# Nanobody design against a Bifidobacterium MmyB-like regulator

The target was a Bifidobacterium MmyB-like transcription regulator ligand binding domain-containing protein.

Target sequence: MEFQPMIHPRIHRTHPDIDQQDILEVWRNALVSAPVINSQGSRKVWLTLGFDGQGRLMELASVNDDARLWMVFHAMTPPSRKTLREFLTRGRD

Starting nanobody, numbered sequentially along the chain: QVQLVESGGGLVQAGGSLRLSCAASGSTSSLVIMGWYRQAPGKERELVAAILIRRGSTYYADSVKGRFTISRDNAKNTVYLQMNSLKPEDTAVYYCAAIDYVDAESYWGQGTQVTVSS

Structure prediction before any mutation:
């Protein structure tokens, strides 16, 4: 079951080539999602890698207030080196 | 520096099967994702399938779900695309692609032709 996230409007403002539909496609068909601990320690951030409908590899960052209330607050294509390395390391489980 | 070599393309009748291989060589330890794109004449290149090398999570385009399967052999640094129930619409040059984390660069093979006749 997929929960449709809220998408922060700042993403399109800062990345005009990334629409809400692109982010929803990544969310629904993600290759991998995993939590990271926020450097401030109070909120759980999730990183997601996936492909959008154009075939672009994209990273998403999201937070969750409740199991069904997700907010995607960052998206980036191509993904950062840091995010790619994170999922290389985690691929060993 | 990663080199990708595709093989397994050819001519097949509709309803048939082919298995594509993509062998990666060079500095392969930093590869994160490998996958297949295809490009038919007069069309834009499209993503077909991808796999997260270590975890094995996969992505498939809607047009190939249930018919194509991507898999990996990490000991050989090779990914495979098993293509079943082929249709004339699957006719294209198929390109292997890989992404590593060091440069966040995409590497591409030379392509292998797949032709599906009616």
């Amino acid at each position: 079951m997929e929960f449709q996230p809220m998408i922060h409007p700042r993403i399109h403002r800062t990345h005009p080539d990334i629409d809400q539909q692109d982010i929803l496609e990544v969310w629904r068909n993600a290759l991998v999602s995993a939590p990271v601990i926020n450097s401030q320690g109070s909120r759980k951030v999730w990183l997601t890698l996936g492909f959008d409908g154009q075939g672009r590899l994209m990273e998403l960052a999201s937070v969750n207030d409740d199991a069904r209330l997700w907010m995607v607050f960052h998206a980036m294509t191509p993904p950062s080196r840091k995010t790619l390395r994170e999922f290389l390391t985690r691929g060993r489980d | 520096q990663v080199q990708l070599v595709e093989s397994g393309g050819g001519l097949v009748q509709a309803g048939g099967s082919l298995r594509l291989s993509c062998a990666a060589s060079g500095s392969t330890s930093s590869l994160v994702i490998m996958g297949w794109y295809r490009q038919a004449p007069g069309k834009e290149r499209e993503l077909v399938a991808a796999i997260l090398i270590r975890r094995g999570s996969t992505y498939y385009a809607d047009s190939v779900k249930g018919r194509f399967t991507i898999s990996r052999d990490n000991a050989k640094n090779t990914v495979y695309l098993q293509m079943n129930s082929l249709k004339p619409e699957d006719t294209a040059v198929y390109y292997c692609a890989a992404i590593d984390y060091v440069d966040a660069e995409s590497y591409w093979g030379q392509g292998t032709q797949v032709t599906v006749s009616s």

All structures, and every gain, loss or lack of change in binding, were computed rather than measured.

Round 1. With L31I in CDR1 and R54S in CDR2, predicted binding was improved. R54 had rested against target L88 and G91, whereas the small serine hydrogen-bonded to the backbone of target F87. Neighboring R55 picked up target G91, and S57 lost its packing against target L31. Binder residue 31 only grazed target L88 in either form, so the serine was the likelier contributor. Both mutations entered the working design.

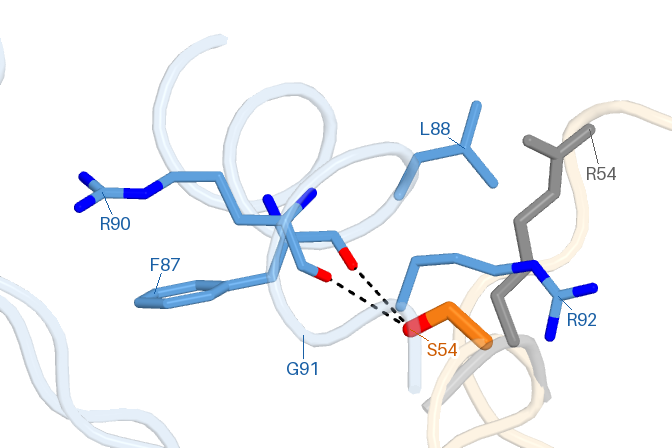
R54S near target F87, L88 and G91, with the old side chain in gray, the new one in orange and target residues in blue. In every panel, a dashed line is a polar contact in that particular model; a bond that most other predictions lack is treated as absent in the text.

Round 2. S29I, R55I and V102I left predicted binding essentially unchanged. I55 kept the arginine's contact with target G91 and added target V32. In CDR3, I102 formed a backbone hydrogen bond to target R81, a bond that needs no particular side chain. Residue 29 still only brushed target L88. None of the mutations was kept.

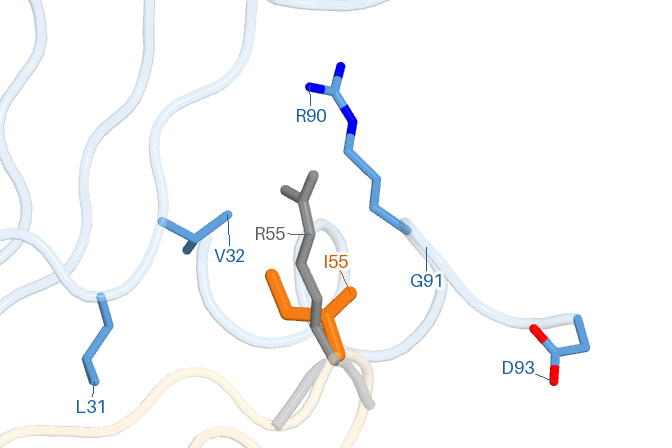
R55I beside target V32, R90 and G91.

Round 3. After I33V in CDR1 and Y59R in CDR2, computed binding stayed about level. The shorter V33 still touched target L31 but no longer reached F51 or L57. R59 gave up the tyrosine's contact with target F51, while gaining a salt bridge to target E25 and a hydrogen bond to the backbone of N29. New polar bonds may have offset lost hydrophobic packing. The working design stayed as it was.

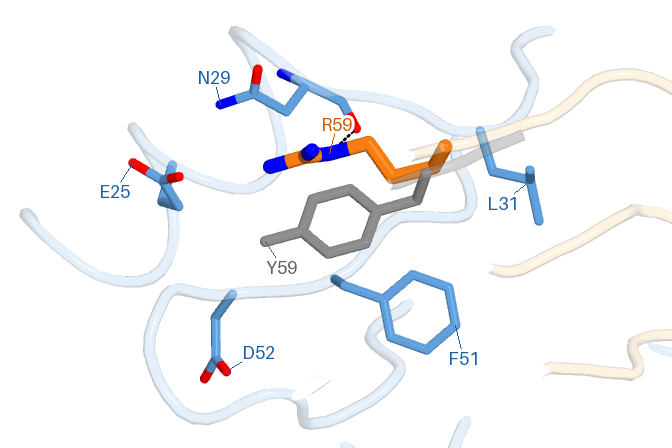
Y59R with target E25, N29 and F51.

Round 4. R55Q and V102D were expected to have little effect on affinity. Q55 stayed against target G91 and hydrogen-bonded to the backbone of R90. D102 formed a salt bridge with target R81, which the valine had hardly touched. Exposed polar groups already interact well with water, which may explain why pairing them brought no gain. Neither mutation was retained.

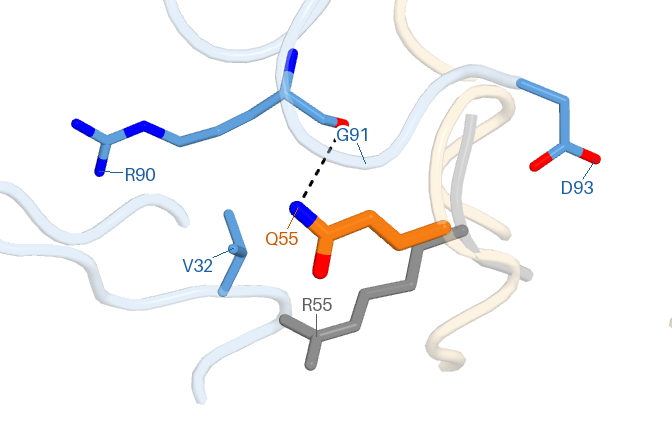
R55Q near target R90 and G91.

Round 5. Predicted binding was weaker with I33L, I99V and Y101F. L33 held on to target F51 and L57 but lost L31. In CDR3, V99 met target L57 and L84 just as the isoleucine had. F101 preserved the tyrosine's packing along helical target residues L84, R85 and L88, and added a backbone hydrogen bond to R81. These modest changes did not clearly explain the decline, and the set was discarded.

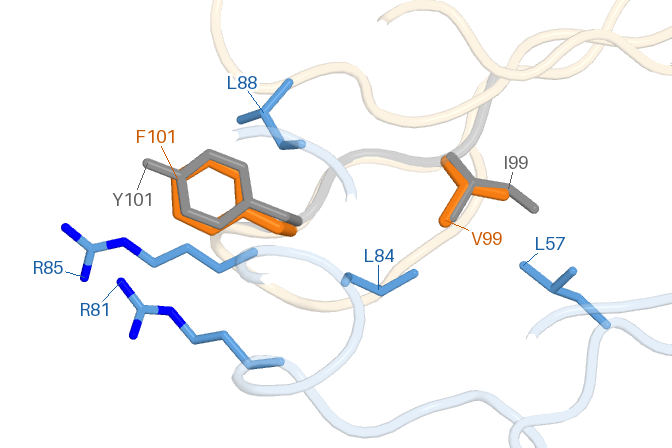
Y101F and I99V among target L57, R81, L84, R85 and L88.

Round 6. I53V, R55Y and I99V were combined, and computed binding went up. Where R55 had packed only against target G91, the tyrosine also covered V32, F87 and R90. Its broad ring plausibly suited this patch between a target strand and helix. S54 moved its hydrogen bond from the backbone of target F87 to that of L88, and the backbone of S29 bonded to target R92. Residue 53 made no lasting contact and residue 99 kept its partners, pointing to Y55 as the probable source of the gain. All three mutations were carried forward.

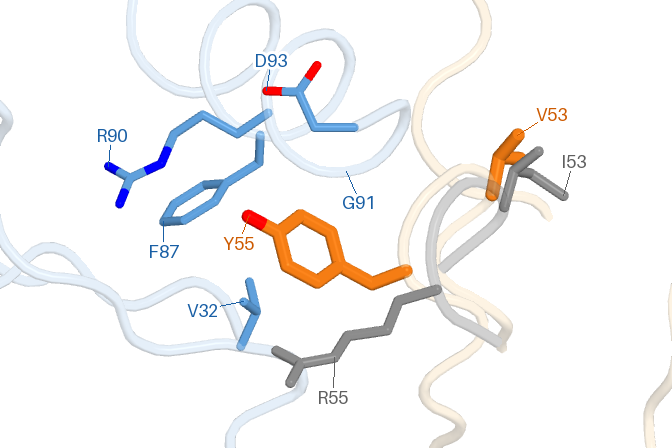
R55Y and I53V, shown with target V32, F87, R90 and G91.

Round 7. I33V, Y55L and D103E made no appreciable difference to predicted binding. Of the tyrosine's partners, L55 retained only target G91, and the hydrogen bonds of S29 and S54 gained in round 6 disappeared, with S54 returning to target F87. V33 exchanged target L57 for L31, while residue 103 stayed off the target. The contacts did not explain why these losses were tolerated, but the result suggested that Y55 was not indispensable. The working design was left alone.

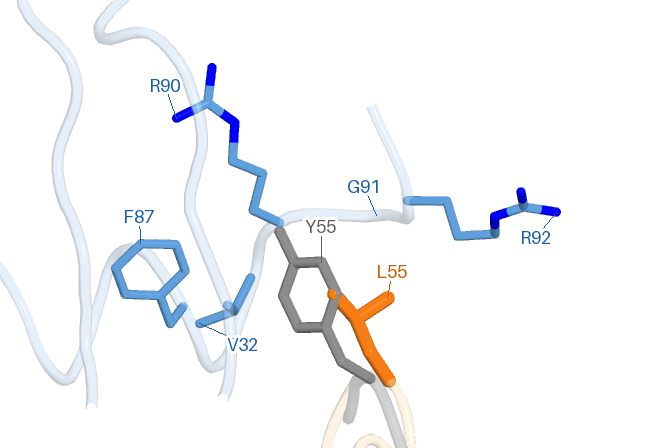
Y55L alongside target V32, F87, R90 and G91.

Round 8. With S29E, L52W and V102E, predicted binding was sharply reduced. L52 in CDR2 had touched target V32, and the tryptophan reached L49 and F87 as well. However, binder V32 lost target L84, S54 lost its hold on target L88, and E29 lacked the serine's backbone bond to target R92. E102 did form a backbone bond to target R81. The large ring may have pushed neighboring residues off the helix. The mutations were dropped.

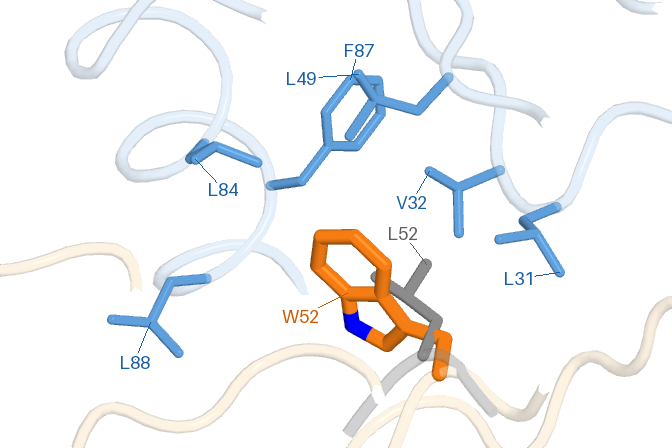
L52W among target V32, L49, L84, F87 and L88.

Round 9. V32M, L52F and Y101R were expected to reduce affinity greatly. No reliable bound arrangement emerged, so the new contacts could not be described. Previously, binder V32 and Y101 had both leaned on target L84 and L88, and L52 on target V32. Adding bulk and charge to this largely hydrophobic region may have spoiled the fit, though no single mutation could be blamed. None was adopted.

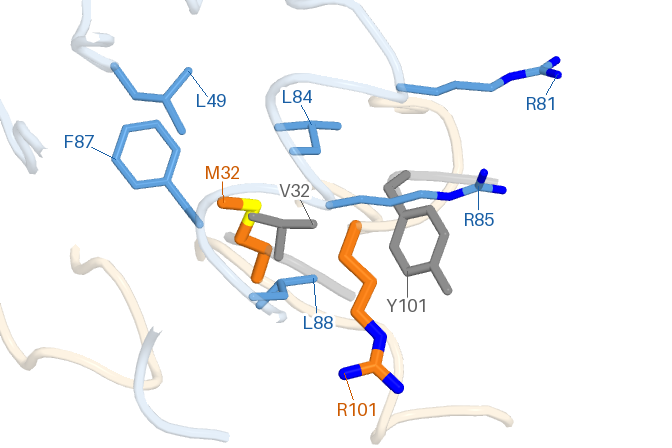
Y101R and V32M, with target L84, R85 and L88.

Round 10. Computed binding went down steeply with the CDR2 mutations L52F, S54G and S57E. F52 spread onto target L31 and F87, while Y55 lost its packing on target V32 and F87, suggesting that the rings competed for space. G54 had no hydroxyl to bond to the backbone of target L88. E57 touched target V32 but lost the serine's hydrogen bond to the backbone of L31. Gains elsewhere, including V53 against target L88, evidently did not compensate, and the set was not kept.

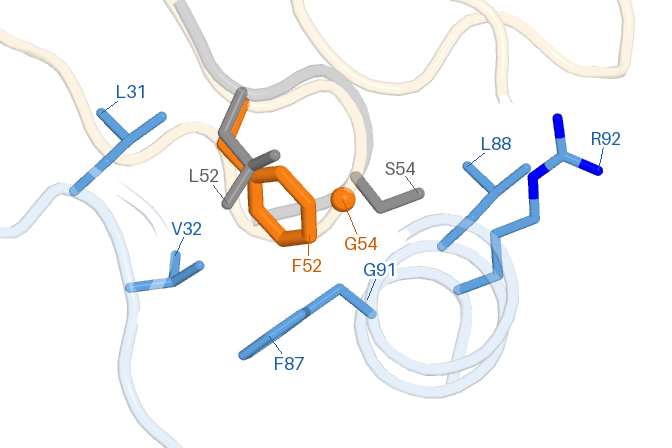
L52F and S54G near target L31, V32, F87, L88 and G91.

Round 11. The combination of I33F, Y55M and V102Q gave much weaker predicted binding. F33 added target L31 and L49 to the isoleucine's partners, F51 and L57, and Q102 made a backbone bond to target R81. M55 kept only target V32, while binder V32 lost target L88 and S54 lost its hydrogen bond there. Since losing Y55 had been tolerated in round 7, crowding by F33 was a plausible contributor. The working design did not change.

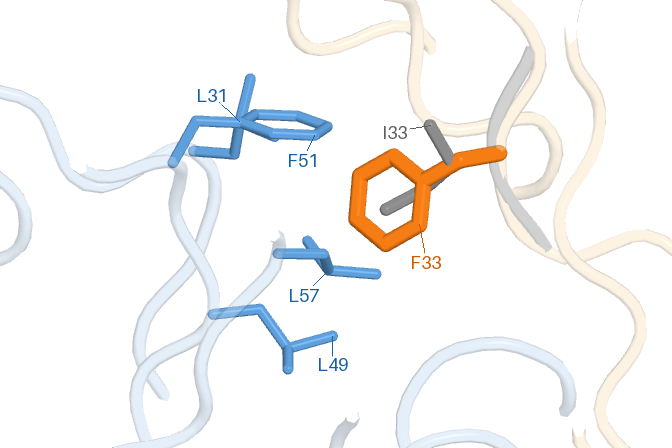
I33F facing target L31, L49, F51 and L57.

Round 12. S54R, S57R and Y59W reduced predicted binding substantially. Both arginines preserved the serines' hydrogen bonds to the target backbone, but not their packing. R54 left target L88 and G91 for R92, and R57 stopped packing on target L31. W59 kept target F51 and traded N29 for L31. S29, V32 and Y55 of the binder also lost contacts, as though the larger side chains had unseated the loops. All three were discarded.

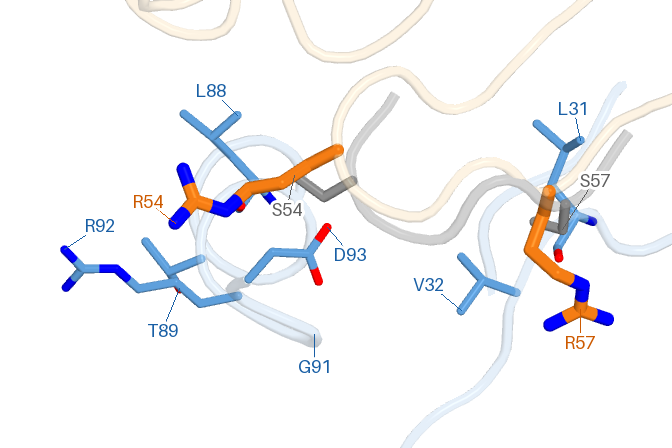
S54R and S57R with target L31, L88, G91 and R92.

Round 13. Y55T together with Y101R sent computed binding far down. T55 only skimmed target R90 and G91, and S29 and S54 lost their bonds to target R92 and L88, with S54 bonding to F87 instead. R101 still lay along target L84, R85 and L88, but put a positive charge near target R81 and R85. Repulsion there could have added to the lost packing at position 55. The pair was not retained.

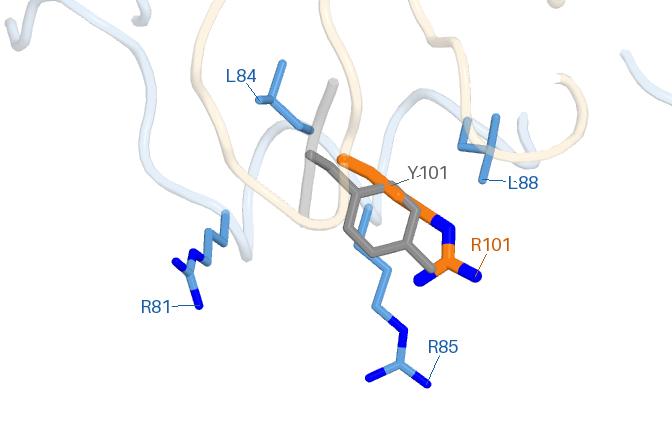
Y101R beside target R81, L84, R85 and L88.

Round 14. Predicted binding was much weaker after S30Y and V32M in CDR1. Y30 lost the serine's faint contact with target L88, and M32 touched target L84 but no longer L88. S54 also came away from target L88, and S29 from R92, although Y55 gained a bond to the backbone of target F87. Together with round 9, this suggested that the compact valine fitted the helix better than methionine. Both mutations were set aside.

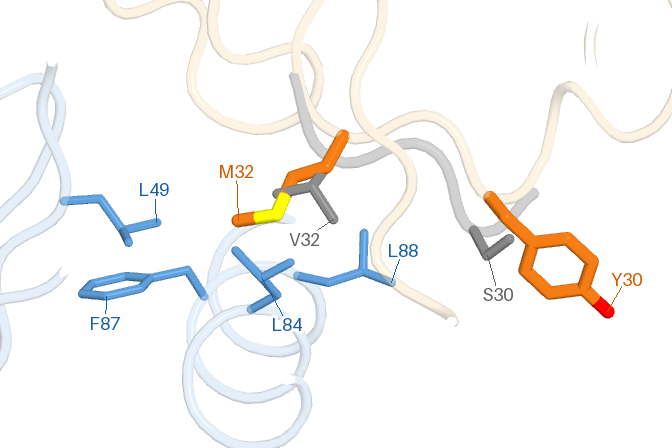
V32M and S30Y near target L84, F87 and L88.

Round 15. T28I, V99I and S106W were expected to enhance affinity. S106 in CDR3 had made no stable contact, whereas the tryptophan reached F51 and L57 on the target's strands. A104 also came to rest against target R81. Residue 28 stayed clear of the target, and the restored I99 touched target L57 and L84 as the valine had. Extra hydrophobic coverage by W106 was therefore the likeliest explanation. All three joined the working design.

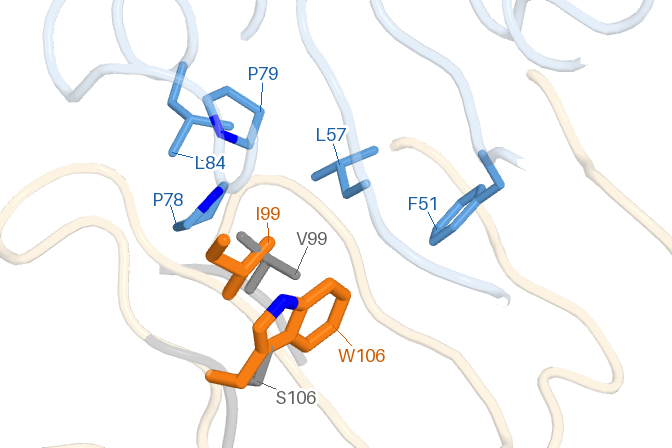
V99I and S106W with target F51, L57 and L84.

Round 16. With S54T, Y59R and I99G, computed binding went down. T54 kept target L88 and G91, added R92 and hydrogen-bonded to the L88 backbone. R59 again formed a salt bridge with target E25. Glycine at 99, however, removed the side chain that had spanned target L57 and L84, probably leaving a hydrophobic gap that the new contacts could not make up for. The mutations were not kept.

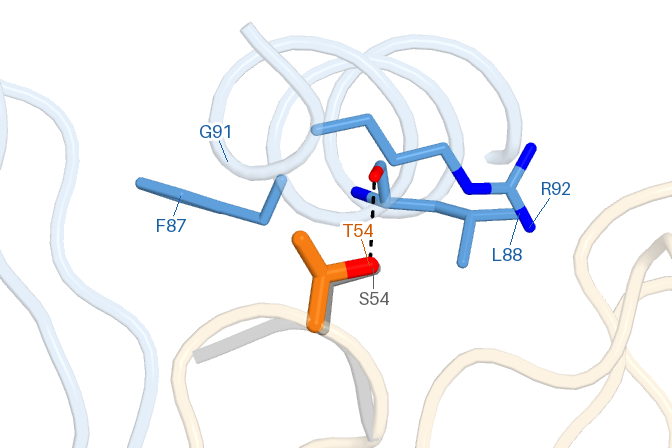
S54T next to target F87, L88, G91 and R92.

The best design was that of round 15, which differed from the start by T28I, L31I, I53V, R54S, R55Y and S106W. Its predicted binding was far stronger, and its interface was modelled with confidence.

Final nanobody: QVQLVESGGGLVQAGGSLRLSCAASGSISSIVIMGWYRQAPGKERELVAAILVSYGSTYYADSVKGRFTISRDNAKNTVYLQMNSLKPEDTAVYYCAAIDYVDAEWYWGQGTQVTVSS

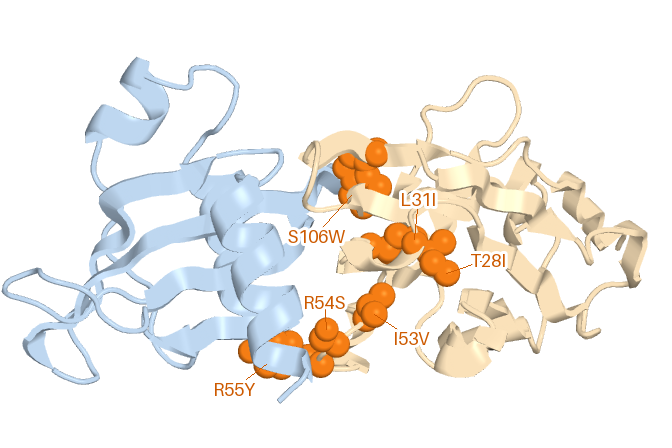
The final complex, with the target in pale blue, the nanobody in pale orange and side chains that differ from the start as orange spheres.

Overall, the predictions favored hydrophobic coverage of two areas of the target. On the strands, target F51 and L57 were met by binder I33, L47, A50, Y59 and W106, with framework Y37 bonding to the backbone of target G55. On the helix, target L84 and L88 suited a compact valine at binder position 32 and a tyrosine at 101. An isoleucine or valine at 99 linked the two areas. In CDR2, the favored pattern was leucine at 52, serines at 54 and 57 close to the target backbone, and tyrosine at 55 across target V32, F87, R90 and G91, although leucine at 55 was tolerated in one combination.

The predictions argued against aromatic rings at 33 or 52, methionine at 32, long charged side chains at 54 or 57, glycine at 99 and arginine at 101. Each was tested only alongside other mutations, so these cautions remained inferences. Salt bridges to target E25 or R81 brought no net computed gain. Added bulk looked most useful where it reached a nearby surface without displacing neighbors, as at 55 and 106.